# Nanobody variants against the N-terminal domain of human Cyclin-T2

A glutamate sits at the heart of this site on Cyclin-T2, on a helix with glutamines to one side and isoleucines and a leucine to the other. A nearby loop adds a lysine, a phenylalanine and an asparagine. All structures and binding outcomes here are computed, and none comes from an assay.

Target sequence: FFTREQLENTPSRRCGVEADKELSCRQQAANLIQEMGQRLNVSQLTINTAIVYMHRFYMHHSFTKFNKNIISSTALFLAAKVEEQARKLEHVIKVAHACLHPLEPLLDTKCDAYLQQTQELVILETIMLQTLGFEI

Starting nanobody (VHH): EVQLVESGGGLVQPGGSLRLSCAASGFTFSSSDVIGWVRRAPGKGEELVARIFLIIGETSYADSVKGRFTISADISKNTAYLQMNSLRVEDTAVYYCAKLKSYMFYSSDYGTYWGQGTLVTVSS

Numbering runs sequentially along each chain, without an antibody scheme. The central glutamate is target E120. The binder's CDR2 lies along the target helix from Q116 to I127, while CDR3 spans that helix and the target loop F63–N67. The starting design is the first running best.

## Trial 1: S31D/I56N/E58A

S31D/I56N/E58A leaves the nanobody a roughly equal binder in the prediction. In CDR1, D31 turns a glancing contact with target K65 into a salt bridge. In CDR2, N56 and A58 give up most of the packing against target I123 and I127, and binder R51 loses its hydrogen bond to target Q116. Gain and loss may cancel, and the edits are not kept.

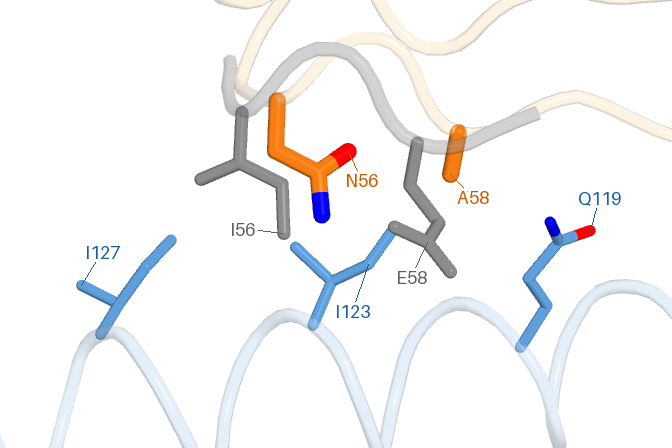
I56N and E58A beside target Q119, I123 and I127, with old side chains gray, new ones orange and target residues blue. Throughout, dashed lines are the polar contacts of just the one model drawn; the text goes by what most predictions agree on, which may be fewer bonds.

## Trial 2: F53Y

The modelled interaction made by the F53Y variant gains strength over the running best. This CDR2 ring still rests against target Q119, E120 and I123, though no longer Q116, and now hydrogen-bonds to E120. Giving the carboxylate a hydroxyl partner probably explains the gain, which comes even though binder R51 loses its bonds to target D112 and Q116. F53Y is carried forward.

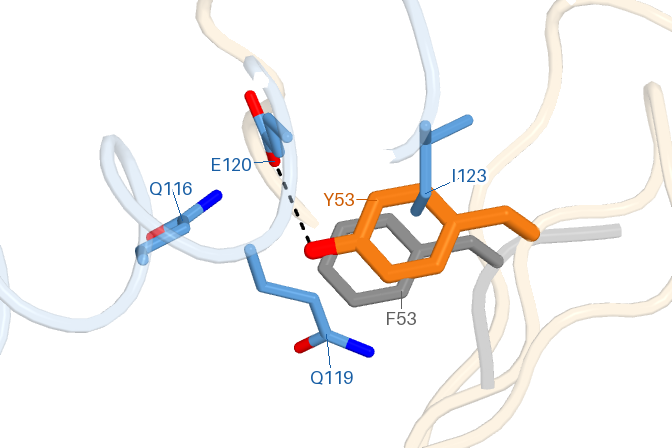
F53Y among target Q116, Q119, E120 and I123.

## Trial 3: Y103K/F105Y/Y106I

Y103K/F105Y/Y106I, all in CDR3, pushes predicted binding slightly downward. K103 keeps its backbone hydrogen bonds but no longer covers target Q116, and Y105 meets target K65 and F66 as the phenylalanine does. I106 retains the backbone pairing with target K65 but drops the hydrogen bonds to N67 and K68. The surviving backbone contacts may limit the cost. The edits are set aside.

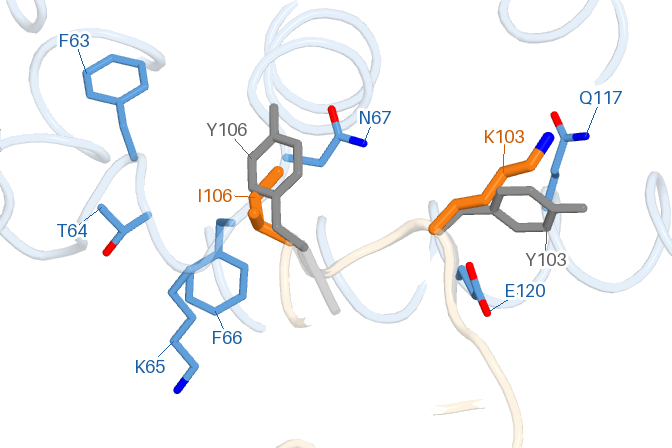
Y106I and Y103K with the target loop F63–N67, Q117 and E120.

## Trial 4: Y53K

Predicted binding with Y53K worsens sharply. The binder can no longer be placed reliably, so there are no new contacts to interpret. Lysine could in principle pair with target E120, but a flexible chain is probably a poor substitute for a ring lying across Q119, E120 and I123. Y53 stays.

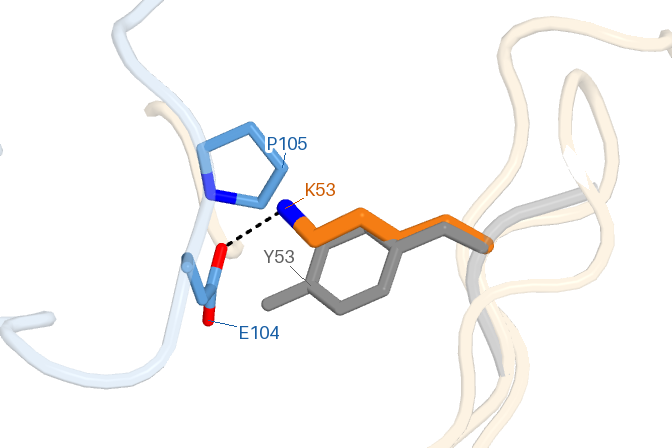
Y53K with target E104 and P105, the earlier binder superimposed.

## Trial 5: R51L/M104W/Y106I

R51L/M104W/Y106I leaves the nanobody a far weaker predicted binder, with no dependable pose. In the running best, R51 leans on target Q116, M104 fits against target E120, I123 and L124, and Y106 binds the loop. Since I106 also appears in the mild loss of trial 3, crowding by tryptophan or removal of the arginine seems the likelier cause, but neither is isolated. None is kept.

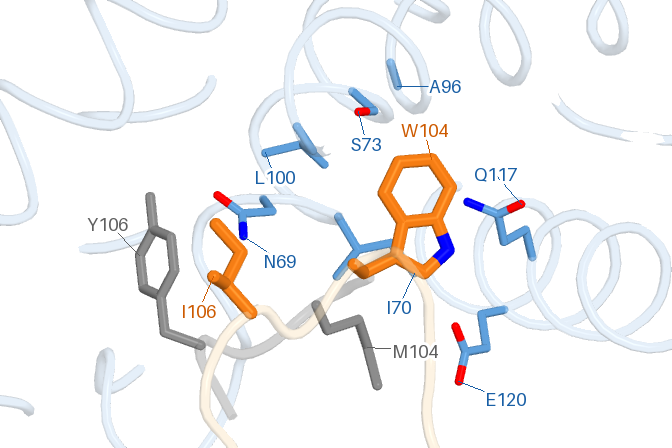
M104W and Y106I with target N69, I70, Q117 and E120, the earlier binder superimposed.

## Trial 6: S31D/S102N/Y106E

The computed interaction of the S31D/S102N/Y106E variant gains a little strength over the running best. D31 replaces a hydrogen bond to target K65 with a salt bridge. E106 preserves the backbone pairing with that lysine and a hydrogen bond to target N67, while N102 loses the serine's bond to target E120. Extra negative charge near the lysine may outweigh that loss. All three edits are carried forward.

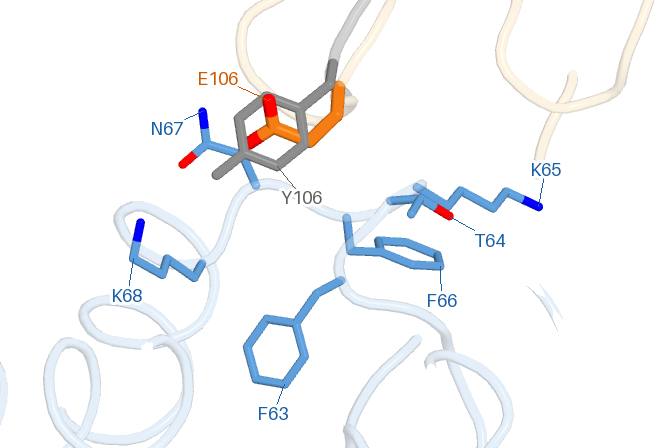
Y106E against target residues F63 through K68.

## Trial 7: I56N/E58A/N102S/E106P

Basically, I56N/E58A/N102S/E106P pushes predicted binding far downward. The binder shifts, and P106 leaves the target loop to graze Q117. S102 regains its hydrogen bond to target E120, and N56 and A58 still reach I127 and I123 respectively. However, the D31 salt bridge disappears, along with hydrogen bonds to target Q116 and Q119. Losing hold of the loop may drive the shift. The edits are dropped.

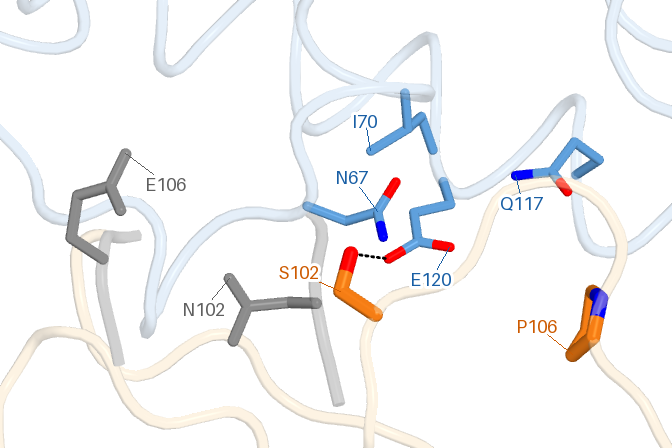
E106P and N102S with target N67, I70, Q117 and E120, the earlier binder superimposed.

## Trial 8: E106P

Modelled binding with E106P alone worsens greatly, and the binder's placement becomes uncertain. Proline has no backbone NH and restricts the chain's shape, so in this version of the binder it may disrupt the pairing with target K65 without settling into an alternative. The running best is unchanged.

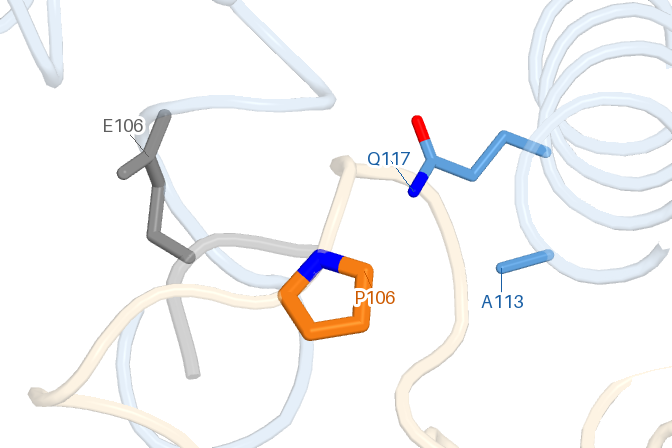
E106P with target A113 and Q117, the earlier binder superimposed.

## Trial 9: I56N/N102S/E106P/Y110G

I56N/N102S/E106P/Y110G leaves the nanobody a stronger predicted binder. P106 gives up the glutamate's hydrogen bonds but now nestles along target T64, K65, F66 and N67. N56 keeps target I123 and lets go of I127, while S102 only skims the helix. Binder R51 and T59 pick up contacts with target Q116 and Q119 respectively.

This variant differs from that of trial 7 only in retaining E58 and adding Y110G. Position 110, in CDR3, has no lasting target contact before or after, so contacts alone do not explain the reversal. Glycine may give CDR3 the freedom to accommodate proline, but no trial isolates it. All four edits are carried forward.

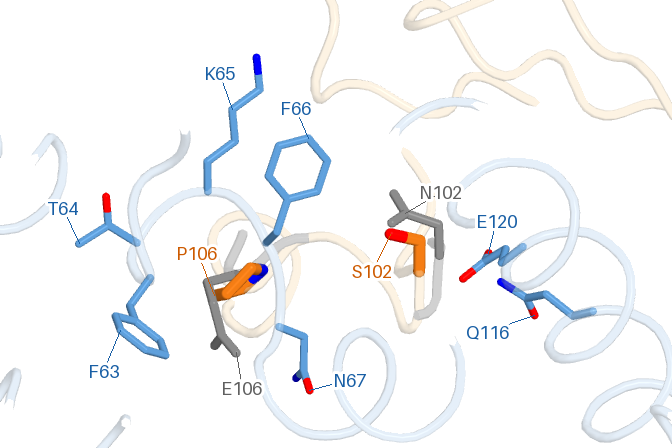
E106P and N102S with the target loop F63–N67, Q116 and E120.

## Trial 10: N56Q

The predicted interaction of the N56Q variant loses much of its strength against the running best. N56 sits against target I123, whereas glutamine yields no trustworthy pose. The longer side chain may not fit where isoleucine and asparagine do, though the contacts cannot account for so large an effect. N56 stays.

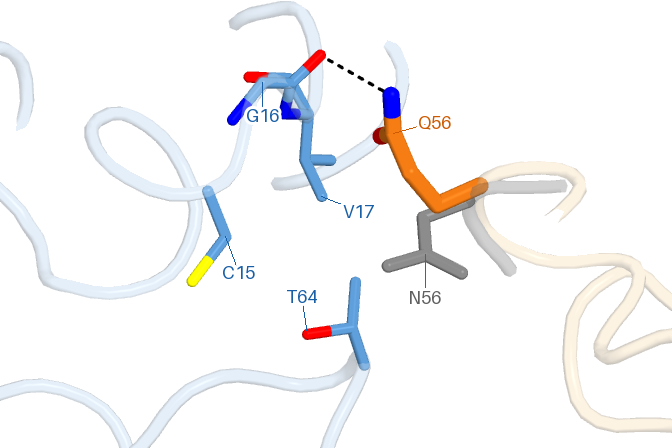
N56Q with target C15, G16, V17 and T64, the earlier binder superimposed.

## Trial 11: S32Y

S32Y pushes computed binding essentially nowhere. The CDR1 serine hardly reaches target K65, while tyrosine lies against both K65 and F66. The neighbouring D31 loses its salt bridge, suggesting that one contact with the lysine is traded for another. The edit is not kept.

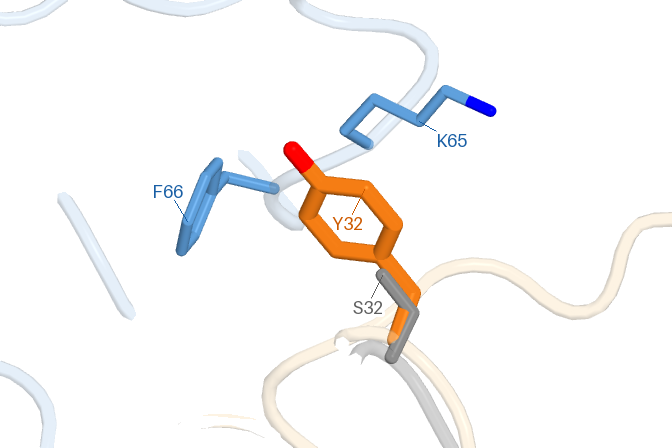
S32Y beside target K65 and F66.

## Trial 12: Y53L/N56W/E58S/Y103H

Expected binding with Y53L/N56W/E58S/Y103H worsens severely, and no reliable pose emerges. All four positions face the target helix in the running best. Leucine removes the ring and hydroxyl that meet E120, tryptophan and serine reshape the contact with I123, and histidine offers a smaller ring to Q116 and Q117. Any of these could contribute, and all are dropped.

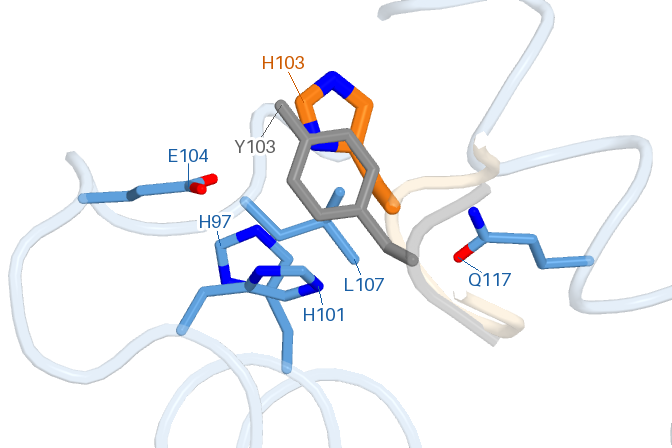
Y103H with target H97, H101, E104, L107 and Q117, the earlier binder superimposed.

## Trial 13: E58F/K101Q/Y103L/M104L

E58F/K101Q/Y103L/M104L leaves the nanobody a much weaker binder in the model. F58 still meets target I123, and both leucines make backbone hydrogen bonds to target N67 and E120. Yet L104 no longer reaches I123, Q101 loses the backbone bond to target Q116, and binder Y53 and I55 lose some packing. A looser fit along the helix is a plausible cause, though it cannot be assigned to one edit. None is kept.

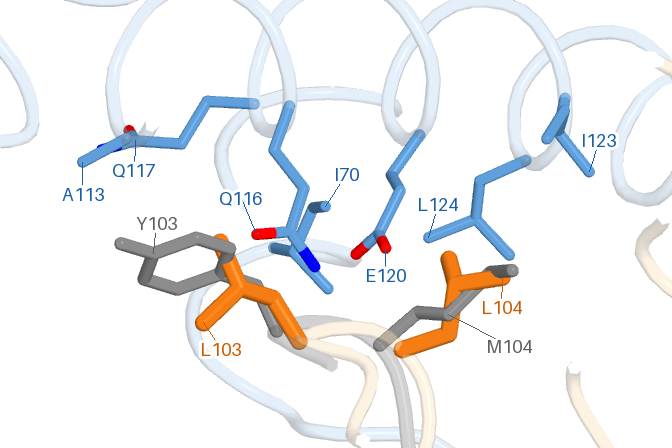
M104L and Y103L among target Q116, Q117, E120, I123 and L124.

## Trial 14: P106S

The modelled interaction of the P106S variant roughly keeps the strength of the running best. Serine restores the backbone pairing with target K65 and hydrogen-bonds to the backbone of F63, F66 and N67, but stays packed only against T64. Polar contacts appear to compensate for proline's broader surface contact. P106 is retained.

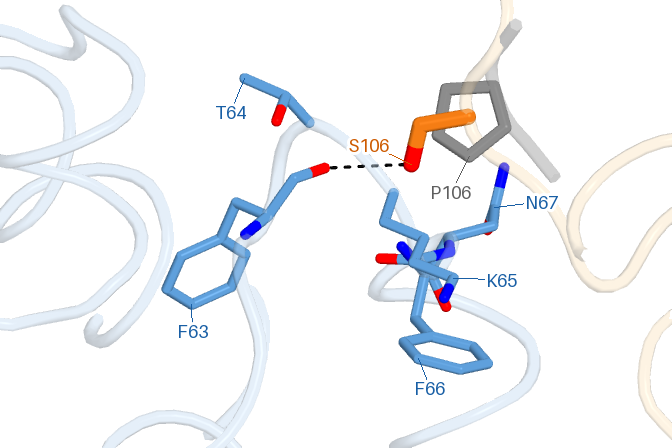
P106S against the target loop F63–N67.

## Final design: S31D/F53Y/I56N/Y106P/Y110G

The best design overall comes from trial 9. It is predicted to bind far better than the start, and its interface is modelled with confidence.

Final sequence: EVQLVESGGGLVQPGGSLRLSCAASGFTFSDSDVIGWVRRAPGKGEELVARIYLINGETSYADSVKGRFTISADISKNTAYLQMNSLRVEDTAVYYCAKLKSYMFPSSDGGTYWGQGTLVTVSS

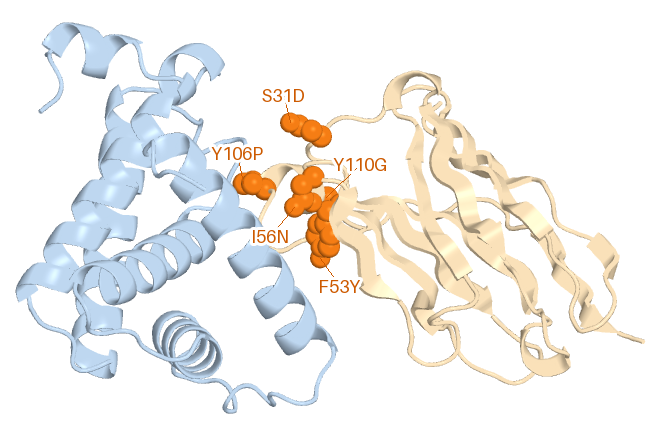
The whole final complex, with the target pale blue, the binder pale orange and side chains that differ from the start as orange spheres.

## What Cyclin-T2 wants from a binder

The predictions favor a binder that surrounds target E120 with hydrogen-bond donors and fits closely along its helix. Tyrosine at binder position 53 does both and is the only improvement shown by a single edit. Binder Y103 and M104 bond to E120 through their backbones, with the aromatic ring covering target Q116 and Q117 and the flexible methionine reaching I123 and L124. Nearby, binder I55 supplies hydrophobic contact with target F66 and I127, and position 56 suits a compact isoleucine or asparagine.

At the target loop, the favored design pairs an acidic residue at 31 with K65 and an aromatic at 105 with F66. Binder position 106 can hold the loop through either hydrogen bonds or packing, although proline fares well only in a background that includes G110.

The predictions argue against lysine at 53, glutamine at 56 and proline introduced alone at 106. Replacing Y103 or M104 also calls for caution, since every combination that does so lowers predicted binding.